# Reshaping a minibinder for glucans biosynthesis protein G

The target was glucans biosynthesis protein G from Enterobacteriaceae, possibly a single domain of it.

Target sequence: MRRITLTLCRPAVLPATSSNRNLIRQPDGTIAFIVDFTGAEMKKLPADTPVTAQASIGDNAEIVENTVRYNPVTKGWRMILRVKVKDPKKTTDMRAALVNTDQTLSETWSYQLPANE

Starting minibinder: GSPYEEETKEGVSYEEAREILAKYGPEDELEPVPEGESYWFLINIYEYENGISAYSMAFKSKEDAEKEVKYLKSKNKYAKFIILKITNN

Predicted structure:
């Protein structure tokens, strides 16, 4: 019996890494998380690549804005994830990764917003 | 109300830009400007009940920074914006 093993070469797109730039409190009570993504393989992508963020958030908040903008200086992308916390006395967990259609481009960024006492 | 508040300063040193940014928020990084080049840094400033938050983003042209201001105003009506041109010569 001959077994044919197709060793799939994974696409050579290495995951981009994330860097938290800031937590921006908004006058309307929402919080914006500014996260920059970059990496050697991400820098090769055309600037008009339709990069989006695949984000999820726990039950203590809602995502009210989820945008991704190209940063030509770093040749990476910046995610702005704006959330509305329901109970500020509870923690809020969130996660995100950048994708191009079905291709994951970055590591998973994760963050736990501490309770605000 | 007013569509937005924008201020533009040219000939700003890195040290001056960091002082401006630090006035409005914690330590955010300014992307280094390569020798012989200029970057336009957009500082986006939000005042909230118990403080001020700010972040920066670098652009290779003033036009791109101004387009970002217009976009951000469509998403948030209460932001203030400072555009700083830094040249590394």
């Amino acid at each position: 019996m001959r077994r044919i093993t197709l060793t799939l070469c994974r696409p050579a797109v290495l995951p981009a890494t994330s860097s938290n730039r800031n937590l921006i409190r908004q006058p309307d009570g929402t919080i914006a998380f500014i996260v920059d993504f970059t990496g050697a393989e991400m820098k090769k992508l055309p600037a008009d690549t339709p990069v989006t963020a695949q984000a999820s958030i726990g039950d203590n908040a809602e995502i009210v804005e989820n945008t991704v903008r190209y940063n030509p200086v770093t040749k990476g992308w910046r995610m702005i994830l704006r959330v509305k916390v329901k109970d500020p006395k509870k923690t809020t967990d969130m996660r995100a990764a950048l994708v191009n259609t079905d291709q994951t481009l970055s590591e998973t960024w994760s963050y736990q917003l501490p309770a605000n006492e | 109300g007013s569509p937005y508040e924008e201020e533009t300063k040219e000939g700003v040193s890195y040290e001056e830009a960091r002082e401006i940014l630090a006035k409005y928020g914690p330590e955010d990084e300014l992307e280094p400007v390569p020798e012989g080049e200029s970057y336009w840094f957009l500082i986006n400033i939000y005042e909230y009940e118990n403080g001020i938050s700010a972040y920066s983003m670098a652009f290779k042209s003033k036009e791109d920074a101004e387009k970002e201001v217009k976009y951000l105003k469509s998403k948030n009506k209460y932001a203030k914006f400072i555009i700083l041109k830094i040249t590394n010569n």

All structures, and every gain, loss or tie in binding, came from computation rather than measurement.

## 1. Y39R

The binder's Y39, on its second strand, rested against target V73. With arginine there, predicted affinity was lower, and the complex could not be modelled reliably. A flexible, charged side chain was probably a poor substitute for an aromatic ring beside valine. The starting sequence remained the working design.

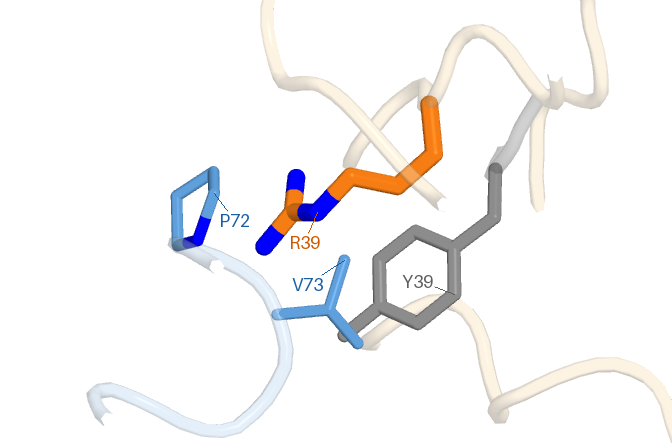
Y39R near target P72 and V73, with the old side chain gray, the new one orange and target residues blue. Each close-up shows one of several predicted models, with close polar atoms joined by dashes; the description keeps to bonds found in a majority of the models.

## 2. Y71F

On the binder's third helix, Y71 lay against target R69. Removing its hydroxyl gave higher predicted affinity, and this became the working design. The phenylalanine touched target T67 as well as R69, while binder F59 and K60 reached target P72 and V73. The ring may have settled differently, shifting the binder a little.

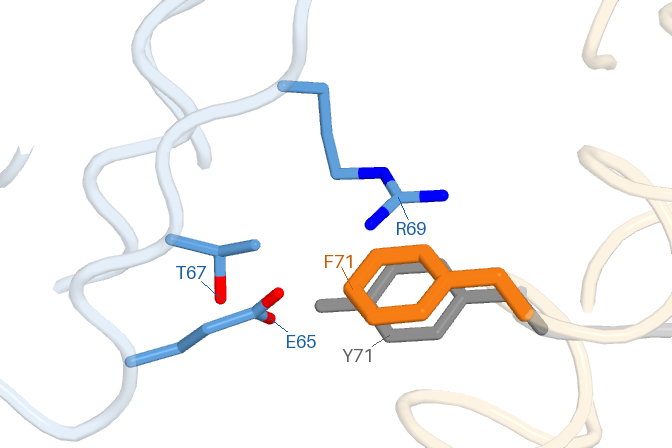
Y71F with target E65, T67 and R69.

## 3. A58P

A58, on the binder's third strand, touched target V73. Predicted affinity was much higher with proline, and the swap was kept.

P58 met target N71 as well as V73. Binder Y39 added target P72, and binder E31 gained a hydrogen bond to target N71 and a salt bridge to target R78. The contacts made by binder F59 and K60 disappeared, as did that between binder F71 and target R69. Proline's compact ring probably fitted the target loop closely while stiffening the binder's backbone.

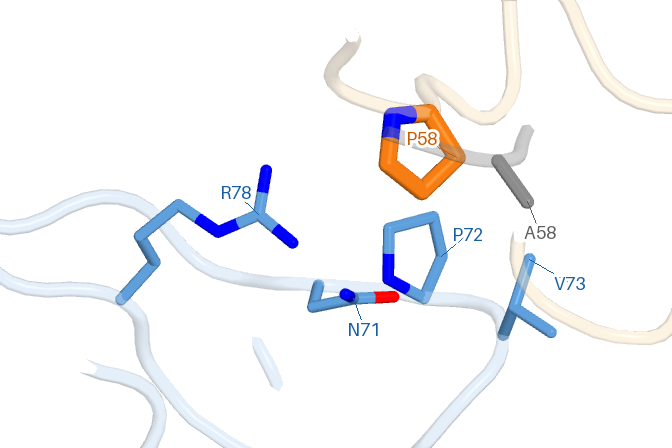
A58P with target N71, P72, V73 and R78.

## 4. Y39L

Binder Y39 now covered target P72 and V73. Swapping it for leucine left predicted affinity far lower, so tyrosine stayed. Leucine only grazed V73, and a new contact between binder Y48 and target P27 did not compensate. Together with the arginine result, this suggested that the site needed a broad, flat ring, and that hydrophobicity alone was insufficient.

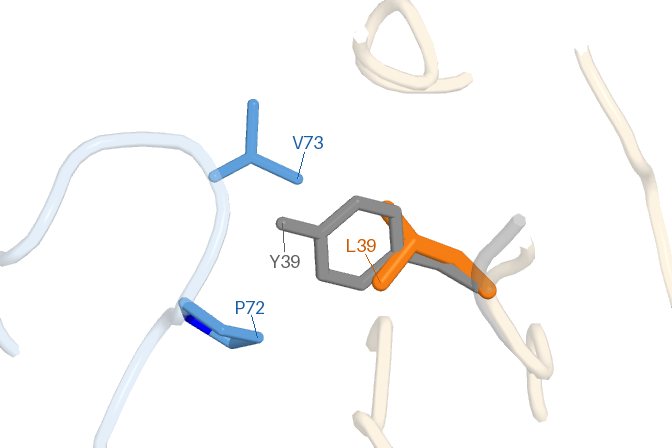
Y39L beside target P72 and V73.

## 5. Y39G and P58L

These swaps replaced binder Y39, against target P72 and V73, and binder P58, against target N71 and V73. The design had much lower predicted affinity and was dropped. No dependable binding arrangement emerged. Losing both rings plausibly dismantled the surface that held the target loop, though their shares could not be separated.

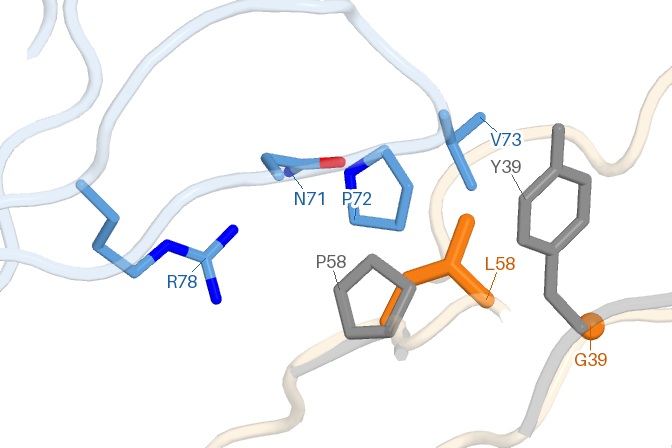
P58L and Y39G, laid onto the earlier design's pose, with target N71, P72, V73 and R78.

## 6. E47D and F71T

Binder E47, on the second strand, skimmed target P27, and binder F71 leaned on target T67. Predicted affinity came out lower for the pair, and neither swap was retained. D47 remained marginal, while T71 lost T67 and merely brushed target R69. The missing aromatic surface was a plausible cause, but the shorter acid could also have contributed.

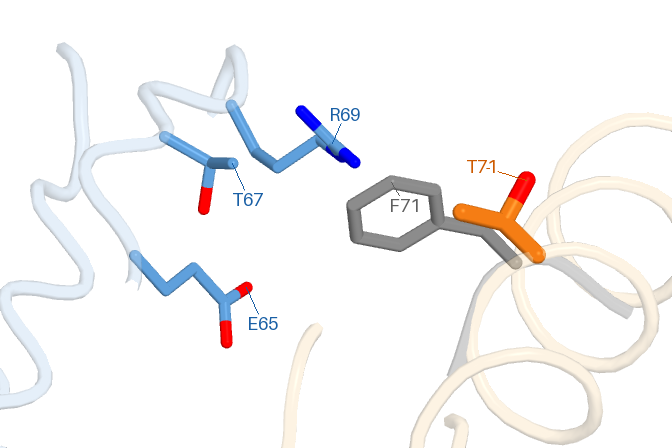
F71T with target E65, T67 and R69.

## 7. E47Q

This swap removed the charge from binder E47, at the fringe of target P27. Predicted affinity was essentially unchanged, and the working design kept glutamate. Glutamine made the same glancing contact, suggesting that the charge mattered little here.

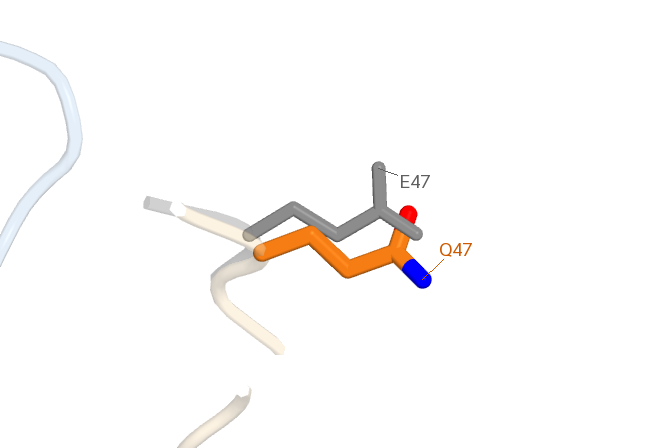
E47Q, with no target residue close enough to draw.

## 8. F71Y and I86V

Binder F71 sat against target T67, whereas I86, on the binder's fourth strand, had no lasting target contact. Together the swaps brought higher predicted affinity, and both were carried forward.

The restored tyrosine lay against target T67 and E65 and hydrogen-bonded to E65. V86 stayed off the interface, and binder A54 lost its backbone hydrogen bond to target N22. Removing this same hydroxyl had helped earlier, so the rearrangement accompanying P58 may have given it a partner. An indirect benefit from V86 was also possible.

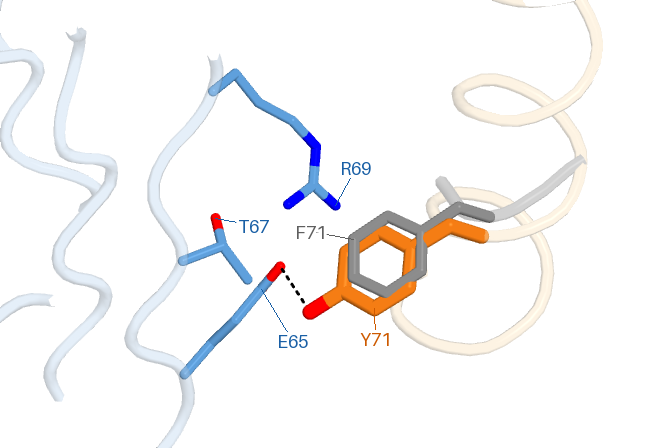
F71Y with target E65, T67 and R69.

## 9. L30W and Y48E

L30, on the binder's second helix, hardly reached target R21, while Y48, on its second strand, lay along target R25. Much lower predicted affinity followed, and the design was discarded.

W30 remained peripheral, and E48 touched R25 without forming a salt bridge. Binder A54 recovered its bond to target N22, but binder D28 lost its salt bridge to target R21, and binder S53 its hydrogen bond to the target's R25 backbone. Either swap could have unsettled this side of the interface.

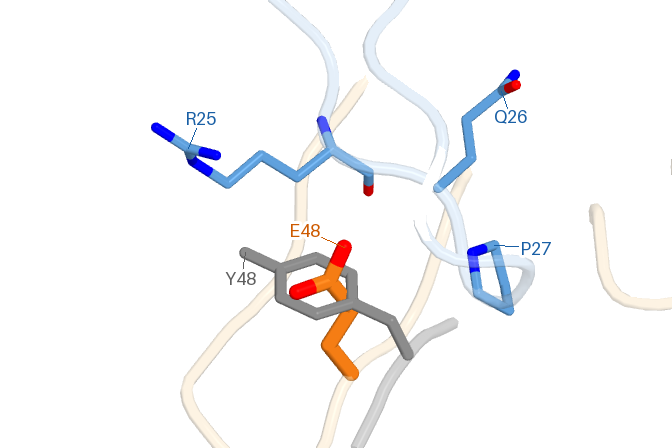
Y48E beside target R25, Q26 and P27.

## 10. I43T

I43, on the binder's second strand, made no consistent contact with the target. With threonine, predicted affinity was far lower, so isoleucine was retained. The modelled complex became too uncertain to interpret. Interface contacts did not explain this, but a smaller, polar residue may have weakened the binder's own fold.

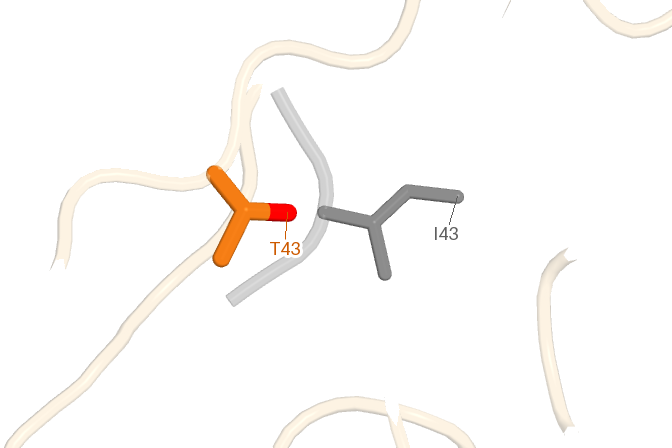
I43T, with no target residue near enough to show.

## 11. D28L and Y55F

On the binder's second helix, D28 formed a salt bridge with target R21 and a hydrogen bond with target N22. Y55, on its third strand, nestled against target I24 and I34. The combination had lower predicted affinity and was set aside.

L28 no longer engaged the target, while F55 kept both isoleucines and added target N22. Losing the aspartate's polar interactions seemed the likelier cost, although neither swap was tested alone.

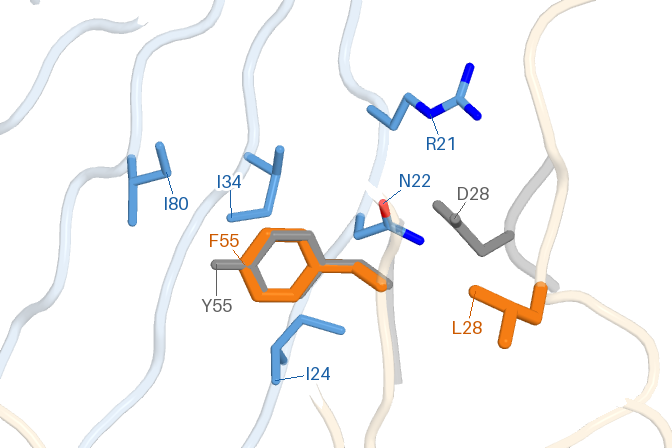
Y55F and D28L with target R21, N22, I24, I34 and I80.

## 12. L72K

L72, on the binder's third helix, had no persistent target partner. Lysine left predicted affinity about level and was not adopted. It did form a salt bridge with target E65, and binder Y55 reached target I80. An exposed ion pair may barely have repaid the cost of displacing water.

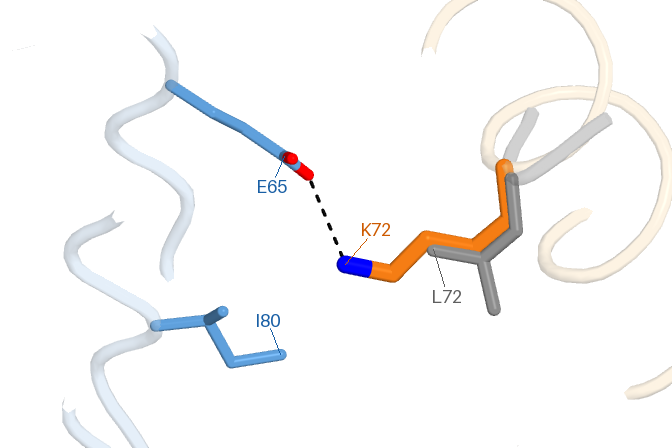
L72K with target E65 and I80.

## 13. Y78R

The binder's loop residue Y78 rested on target P27. Predicted affinity hardly moved with arginine, and the working design kept tyrosine. The new side chain only brushed P27, suggesting that this ring contact contributed little.

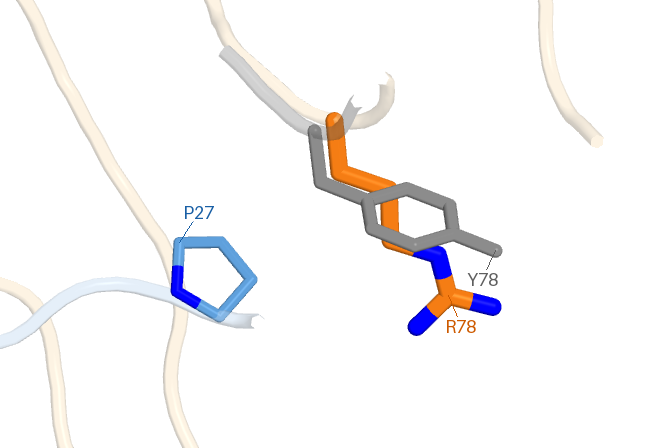
Y78R beside target P27.

## 14. P26A and P32N

Both prolines belonged to the binder's second helix, where P26 had no regular target contact and P32 grazed target V73. Replacing them produced higher predicted affinity and a new working design.

A26 lightly touched target R21, and N32 skimmed target V73 and T74. The larger change was at binder E29, which traded its backbone hydrogen bond to target R21 for close contact with that arginine and salt bridges to target R21 and R78. Binder D28 lost its hydrogen bond to target N22, and binder E31 its bridge to R21. Releasing the prolines' backbone constraints may have repositioned this acidic stretch, though neither swap could be credited individually.

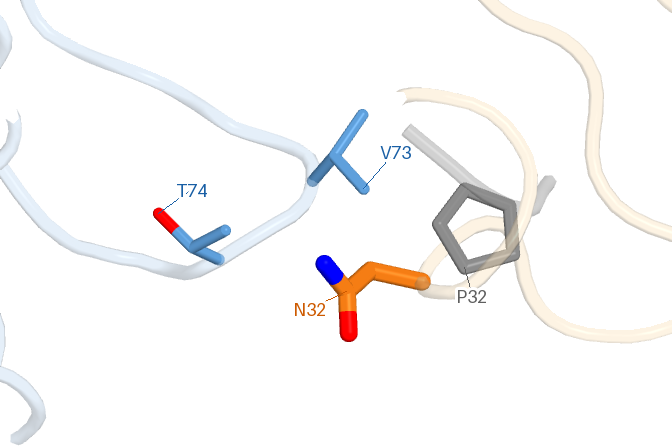
P32N with target V73 and T74.

## 15. E35I

Binder E35 lay in a loop without a stable target contact. Isoleucine gave much the same predicted affinity and was not kept. It too stayed clear of the target, so the added hydrophobic surface apparently had nothing to cover.

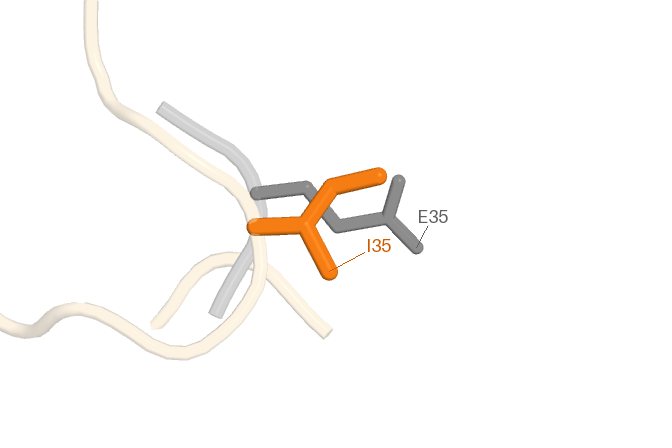
E35I, with no target residue within drawing distance.

## 16. N32L and L72A

Binder N32 lightly contacted target V73 and T74, and binder L72 now just reached target E65. Predicted affinity was much lower after these swaps, and both were rejected.

L32 only grazed V73, and A72 lost touch with the target. Binder E29 lost its bridge to target R78, and binder V33 slipped off target V73. Binder E31 gained contacts with target N71 and V73 but approached the like-charged target D36. The acidic stretch may have been displaced, or alanine may have supported the third helix less well.

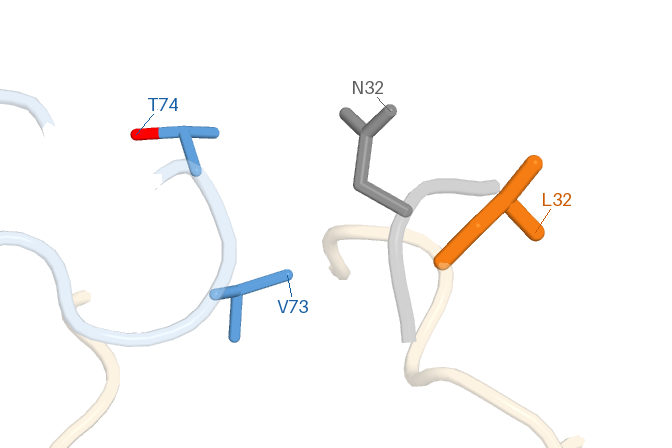
N32L with target V73 and T74.

## The final design

The best design overall came from design 14 and had far higher predicted affinity than the start, with a confidently modelled interface. It carried P26A, P32N, A58P and I86V, with position 71 back at tyrosine.

Final sequence: GSPYEEETKEGVSYEEAREILAKYGAEDELENVPEGESYWFLINIYEYENGISAYSMPFKSKEDAEKEVKYLKSKNKYAKFIILKVTNN

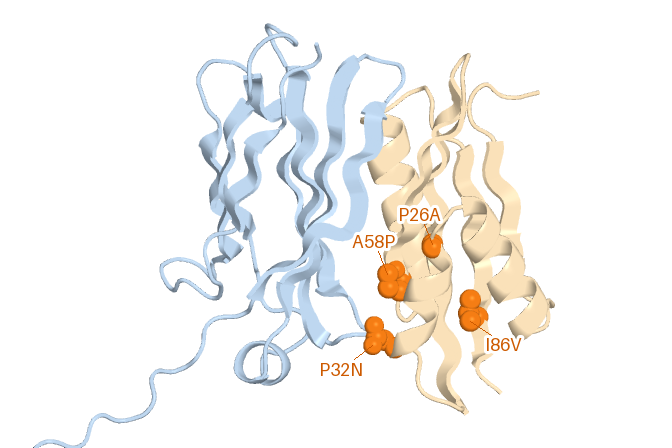
The final complex, with the target pale blue, the binder pale orange and side chains differing from the start as orange spheres.

## What this target wanted

The predictions most clearly favored tyrosine at binder position 39 and proline at 58, together covering target N71, P72 and V73. They also favored an aromatic ring at binder 71 near target T67, finally a tyrosine bonded to target E65. Acidic binder residues D28 and E29 paired with target R21, and E29 also with target R78. That arrangement accompanied alanine at binder 26 and asparagine at 32, evaluated as a pair.

In the final model, binder Y46 and Y55 covered the patch around target I24, S53 and S56 hydrogen-bonded to the target's backbone, M57 lay against target R69, N71 and R78, and E68 paired with target R69. None of these was varied alone, so their individual importance remained uncertain.

The predictions argued against arginine or leucine at binder 39 and threonine in place of I43. More tentatively, because the swaps came in pairs, they discouraged removing the binder's D28 charge or Y48 ring, or combining N32L with L72A. Single swaps tried at binder 35, 47, 72 and 78 offered no predicted advantage, even when one added a salt bridge.